Designing a nanobody against a Lactobacillales ABM domain-containing protein

Target sequence: MIIVNAKFYIKEDKKSQFLKEIEGLISASKKDEGCLEYSLYESTDNQLEFVMIENWESQEAIEKHNTNPLLLAFAKNLSTYSSKKPVLQIAETK

Starting nanobody: EVQLVESGGRLVRTGGSLRLSCAASGRDIGEFTMGWFRQAPGKEREVVAAISGSGSRPWHADFVKGRFTISRDNAKNTVYLQMNSLKPEDTAVYYCAAFELPLDNNPFYDYWGQGTQVTVSS

Co-folded model of the target and the binder:
Amino acid sequence: MIIVNAKFYIKEDKKSQFLKEIEGLISASKKDEGCLEYSLYESTDNQLEFVMIENWESQEAIEKHNTNPLLLAFAKNLSTYSSKKPVLQIAETK
Amino acid sequence: EVQLVESGGRLVRTGGSLRLSCAASGRDIGEFTMGWFRQAPGKEREVVAAISGSGSRPWHADFVKGRFTISRDNAKNTVYLQMNSLKPEDTAVYYCAAFELPLDNNPFYDYWGQGTQVTVSS
């Protein structure tokens, strides 16, 4: 199982747009083959910081997800929402 | 950094065919998810097709399924869009994009060509 944590740092005036777009992405991603978890969390310390926690069956499942049209649309727009670059952490379970 | 240059856009009649090319330089396209996007006048840029870094995972939007085919040739560092049965609604500027999507600690990056105009006449 592969765990992906994607941290997002969002501009205050773009928060509503970000949340609206990512809601559609979450719904679509949960239907992608091999998706075990796809959930967004907001930091209690900073309401402009978020983490997407993703669990995938395999690297192949992630590669297929990387052609999801809503992910590509989100990726295209992410720099306009972001106050700084996202940070990714990827781990494999034993 | 990767530079992307689209070519092959032109005027064609309804029902015609056209092949777009996206030549990449600077980095290998195998490192990216490659996509074709289009932007019609007064509309937002929308994804038409995408293909994974390995080339084994093509995806096509429903509005072009059966008519358009994305492909890649990693040896030529080039991505293609074969466009068949063209309709006036397909008239747009077509953009090639390379996405550095997460496979490790890389942040999200997207790289774009300058676009190529496709015009489909009645």

The site on this ABM domain-containing protein spans helical residues between Glu60 and Leu78, and a loop and strand from Lys85 to Ile90. Numbering is sequential along each chain, and residues belong to the nanobody unless assigned to the target. All structures and outcomes here are computed predictions, untested by experiment. Each design is made from, and compared with, the best so far, called the template.

Does the Phe99Arg/Leu101Asp design hold the target more tightly? Seemingly not; its predicted grip loosens. In the template's CDR3, Phe99 rests on target Leu72, Ala75 and Lys76, and Leu101 on target Asn66. The design has no reliable placement, perhaps because charges suit this largely nonpolar patch poorly.

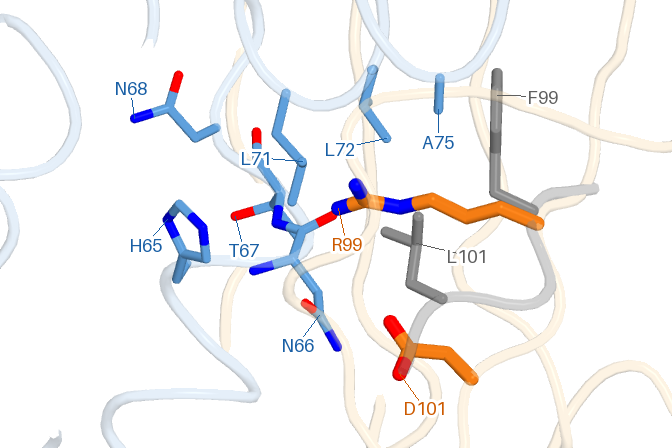
Phe99Arg/Leu101Asp is overlaid on the template's pose near target Asn66, Leu72 and Ala75, with old side chains gray, new ones orange and target residues blue. In every panel, a dashed line is a polar contact in that particular model; some don't hold up in repeat predictions, and the text doesn't count them.

Is binding worse or better with Leu101Glu/Pro107Glu/Phe108Leu? Worse, by prediction. Leu101 meets target Asn66, Pro107 meets target Pro86, and Phe108 lies against target Phe8, Leu78 and Pro86. Trading these for two acids and a smaller side chain may cost hydrophobic packing, though the new arrangement is uncertain.

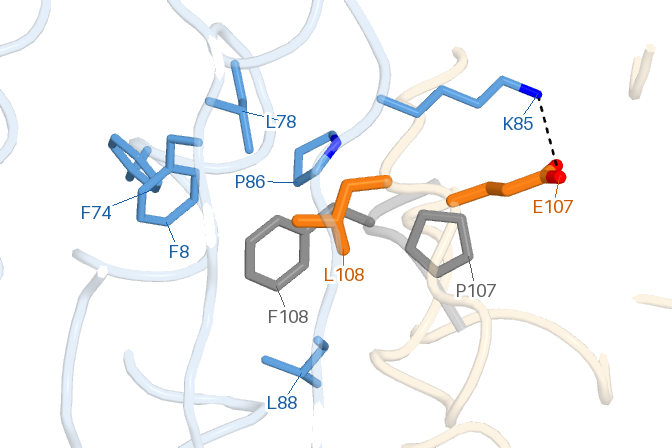
Pro107Glu/Phe108Leu is shown with target Phe8, Leu78, Lys85 and Pro86.

How does Ala50Ser/Gly53Phe affect the bound state? The modelled complex is destabilised. In CDR2, Ala50 grazes target Thr67 and Leu72, while Gly53 has no lasting partner. The design finds no clear position, and these sparse contacts do not explain why.

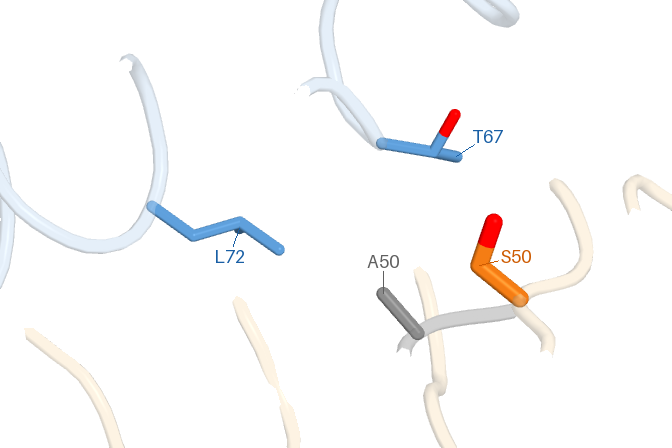
Ala50Ser is shown with target Thr67 and Leu72.

Would Thr33Lys/Arg57Asn/Asn106Phe mature affinity? No, it erodes predicted affinity and leaves the docking uncertain. Thr33 in CDR1 hydrogen-bonds to the backbone of target Asn66, where a long lysine may fit badly. Removing Arg57 from beside target Lys64 should ease repulsion, but any benefit is outweighed. Asn106 has no stable contact to lose.

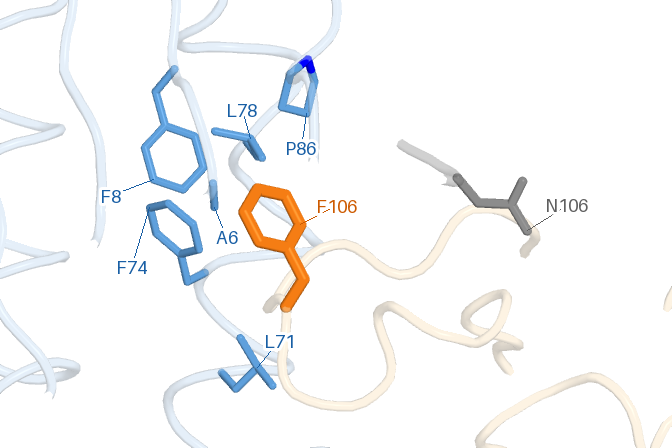
Asn106Phe is overlaid on the template's pose near target Phe8, Phe74 and Leu78.

Does Thr33Leu/Ile51Gly/Phe108Leu bind more tightly or more loosely than the template? More loosely, by prediction, with no dependable pose. Leucine lacks the hydroxyl of Thr33 and the ring of Phe108, either of which could matter. Ile51 only brushes target Thr67, but glycine there might loosen CDR2.

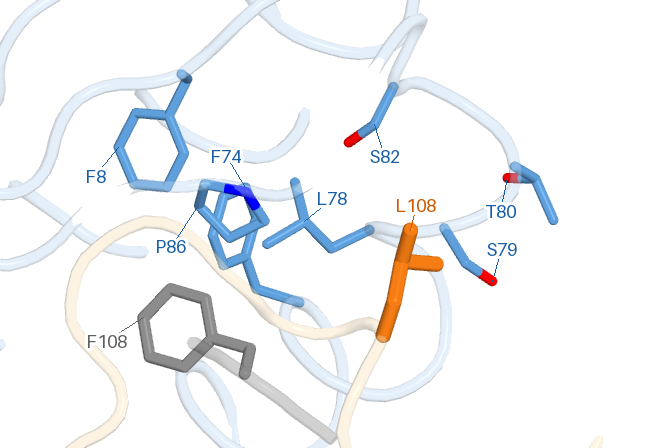
Phe108Leu is overlaid on the template's pose near target Phe8, Leu78 and Pro86.

Does Asp104Phe/Asn105Tyr favour binding or disfavour it? It is predicted to disfavour it. In CDR3, Asp104 skims target Leu88 and Asn105 has no regular partner. The added rings bring no convincing docking, and the old contacts leave the loss unexplained.

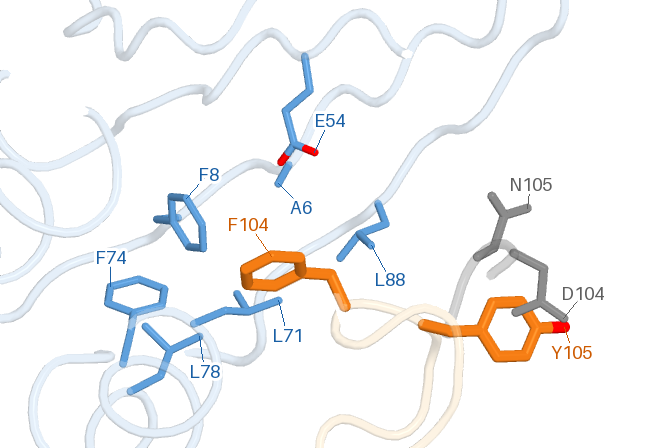
Asp104Phe/Asn105Tyr is overlaid on the template's pose near target Phe8, Phe74 and Leu88.

Does Trp59Leu/Asn105Leu tighten the hold on the target? Seemingly not; the modelled grip loosens and the placement is doubtful. Trp59 in CDR2 lies against target Pro69. Aromatic rings pair well with proline, so leucine may be a poor substitute, although the replacement at 105 could also contribute.

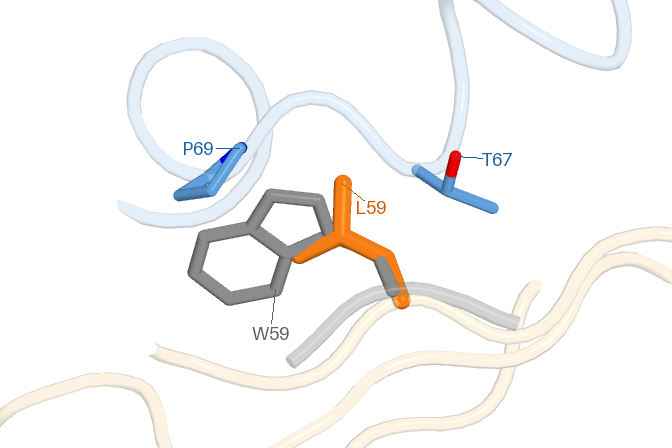
Trp59Leu is shown with target Thr67 and Pro69.

Is binding worse or better with Ser52Ile/Arg57Trp? Predicted binding is worse, so the starting nanobody remains the template. Ser52 sits against target Glu63, and Arg57 against target Lys64. Bulky, nonpolar isoleucine may suit the acid poorly, but there is no trustworthy pose to confirm this.

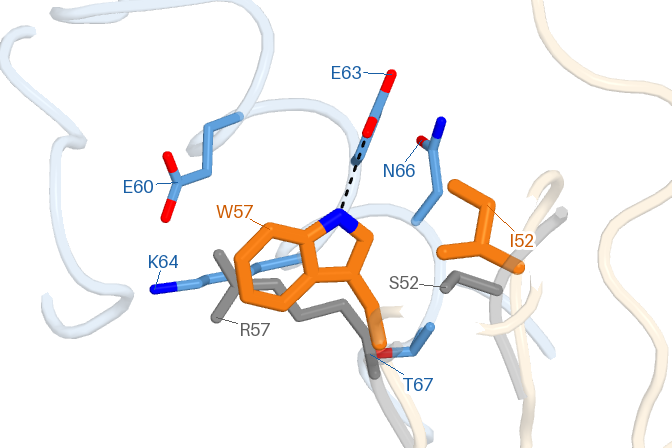
Ser52Ile/Arg57Trp is shown with target Glu60, Glu63 and Lys64.

What does Ser56Arg/Asn106Gly do to the bound state? It stabilises the modelled complex, and this design becomes the template. Neither old residue holds a steady contact, nor does Arg56 in CDR2. Gly106, however, forms a backbone-to-backbone hydrogen bond with target Leu88, and Asn105 now bonds to the backbone of target Ile90. Glycine's flexibility plausibly lets CDR3 lie along the strand, though its effect is not isolated. Framework residues Phe37 and Arg45 gain contacts with target Leu72 and Lys76 respectively, while Phe108 leaves target Phe8.

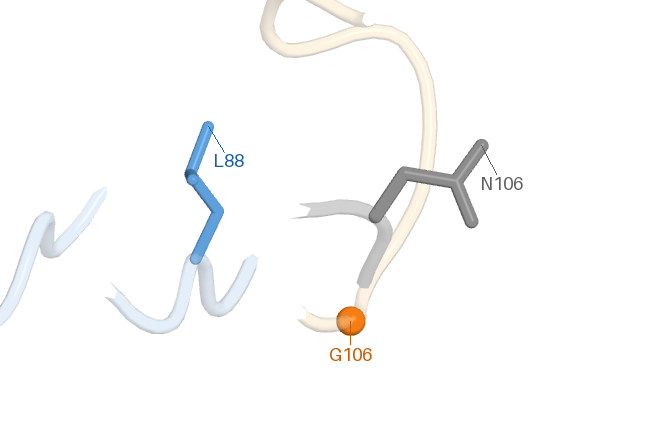
Asn106Gly is shown with target Leu88.

Is Ile51Gln/Ser52His/Phe99Ser an affinity-maturing change? No, predicted affinity falls steeply, and no clear pose emerges. Ile51 and Ser52 touch the target only lightly, whereas Phe99 covers target Leu72 and Ala75. Losing that ring is a plausible cause, though the CDR2 replacements may share the blame.

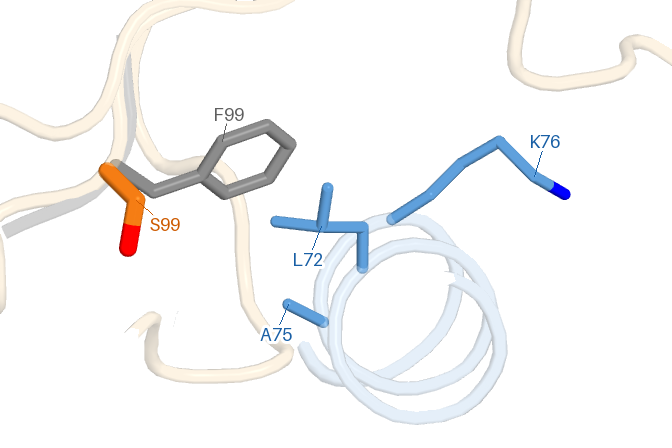
Phe99Ser is overlaid on the template's pose near target Leu72, Ala75 and Lys76.

Does Gly53Ala/Gly106Tyr bind more tightly or more loosely than the template? Far more loosely, by prediction, with its position unresolved. Gly53 has no steady partner, but Gly106 pairs with the backbone of target Leu88. Tyrosine may crowd that approach or restrict the loop's shape.

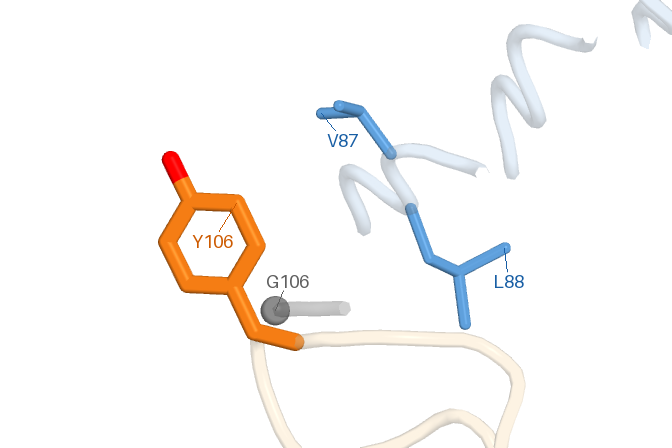
Gly106Tyr is shown with target Val87 and Leu88.

Does Asn105Thr/Pro107Glu favour binding or disfavour it? It favours predicted binding, and both replacements join the template. Thr105 stays against target Gln89 but gives up asparagine's hydrogen bond to target Ile90. Where Pro107 only grazes the target, Glu107 settles against target Lys85. Their opposite charges may help, although no salt bridge is seen.

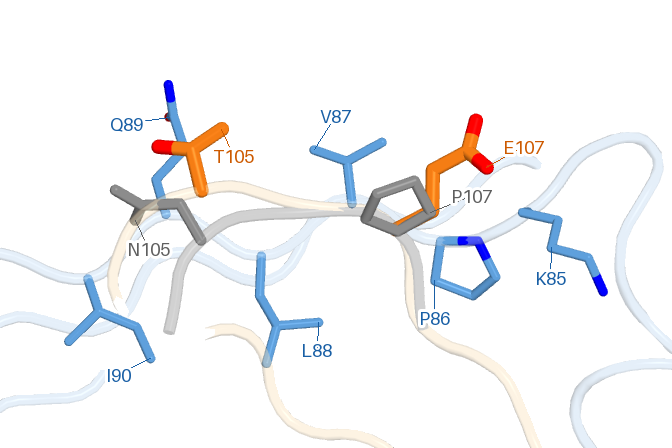
Asn105Thr/Pro107Glu is shown with target Lys85, Gln89 and Ile90.

Does the Gly53Ala/Arg57Tyr/Leu101Val design hold on more tightly? Seemingly yes; its predicted grip is far stronger, and it becomes the template. Arg57, by now salt-bridged to target Glu60, gives way to a tyrosine lying against target Glu63 and Lys64. A neutral ring may suit this mixed-charge surface better. Ala53 brushes target Glu63, to which Ser52 gains a hydrogen bond, while Val101 touches target Asn66 more lightly than leucine does. The credit cannot be divided among the three.

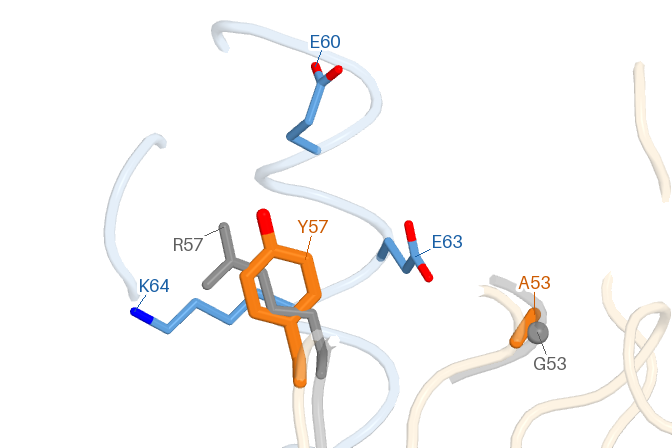
Gly53Ala/Arg57Tyr is shown with target Glu60, Glu63 and Lys64.

Is binding worse or better with Arg56Phe/Asp104Leu/Gly106Val? Far worse, by prediction. Phe56 loses arginine's faint contact with target Glu63, yet Leu104 and Val106 keep the backbone bonds to target Ile90 and Leu88. The contacts hardly explain so large a drop; loop strain or exposed hydrophobic side chains are possibilities.

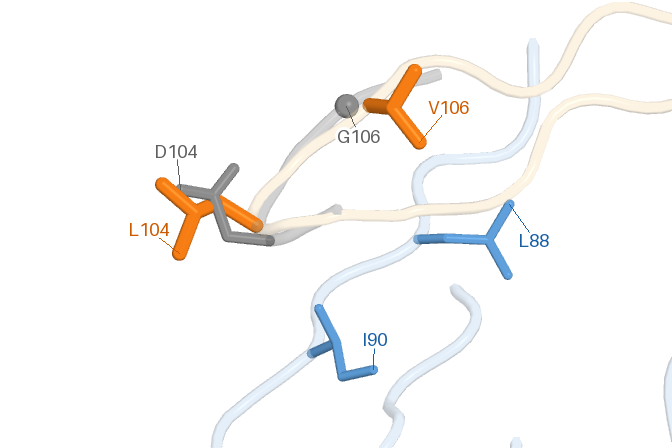
Asp104Leu/Gly106Val is shown with target Leu88 and Ile90.

How does Thr33Ala/Phe99Thr/Gly106Val affect the bound state? The modelled complex is greatly destabilised and has no settled geometry. Thr33 is only marginally in contact by now, but threonine at 99 probably cannot cover target Leu72 and Ala75 as phenylalanine does. Replacing Gly106 again accompanies a large loss.

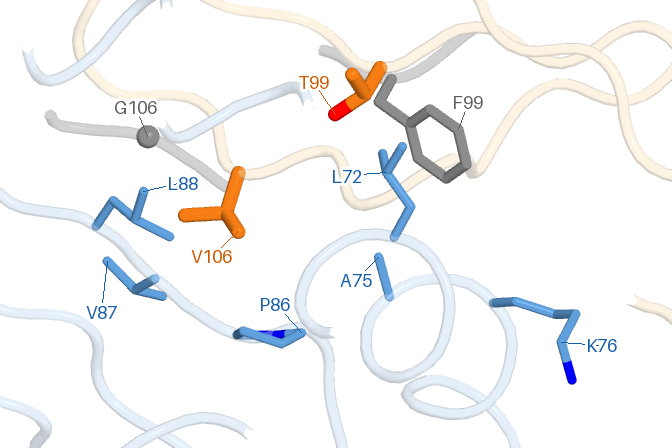
Phe99Thr/Gly106Val is overlaid on the template's pose near target Leu72, Ala75 and Leu88.

Would Ser52Thr/Tyr109Leu mature affinity? No, it sharply erodes predicted affinity. Thr52 keeps the hydrogen bond to target Glu63, and Leu109 in CDR3 meets target Lys85 as tyrosine does. Arg45 even gains a hydrogen bond with target Lys76, so the contacts do not account for the result.

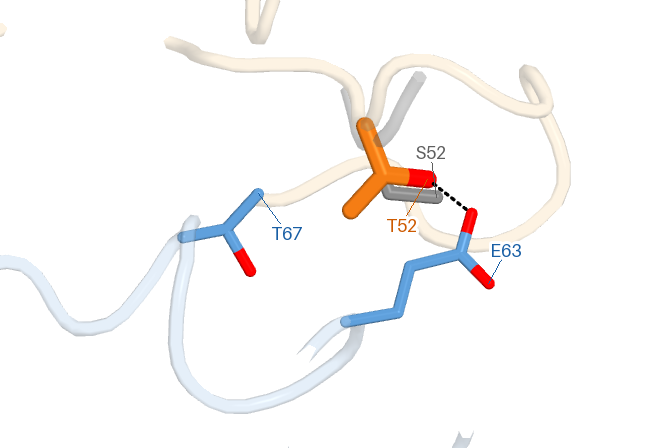
Ser52Thr is shown with target Glu63 and Thr67.

The best design carries Gly53Ala/Ser56Arg/Arg57Tyr/Leu101Val/Asn105Thr/Asn106Gly/Pro107Glu. It is predicted to bind far better than the starting nanobody, with a confidently modelled interface.

Its sequence: EVQLVESGGRLVRTGGSLRLSCAASGRDIGEFTMGWFRQAPGKEREVVAAISASGRYPWHADFVKGRFTISRDNAKNTVYLQMNSLKPEDTAVYYCAAFEVPLDTGEFYDYWGQGTQVTVSS

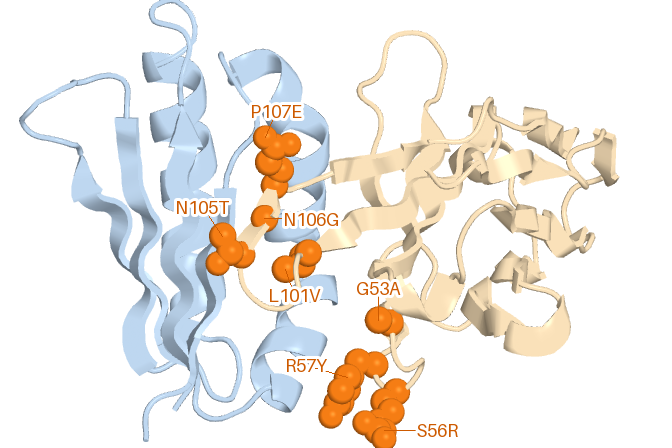
The final complex shows the target in pale blue and the nanobody in pale orange, with side chains that differ from the start as orange spheres.

The predictions favour a binder that engages both the helical face and the strand. In CDR2, they favour small hydroxyl side chains at 52 and 54 for target Glu63, tyrosine at 57 against target Glu63 and Lys64, and tryptophan at 59 on target Pro69. Phe99 covers target Leu72 and Ala75, while framework Phe37, Arg45, Val47 and Trp112 extend the packing across target Pro69, Leu72 and Lys76. In CDR3, the backbones of Asp104, Gly106 and Phe108 pair with target Ile90, Leu88 and Pro86, and Glu107 and Tyr109 meet target Lys85.

The predictions disfavour designs that enlarge Gly106, put hydrophobic residues at 104, add bulk at 52, or remove the rings at 59, 99, 108 or 109. Because every design combines replacements, these preferences for single positions remain inferences.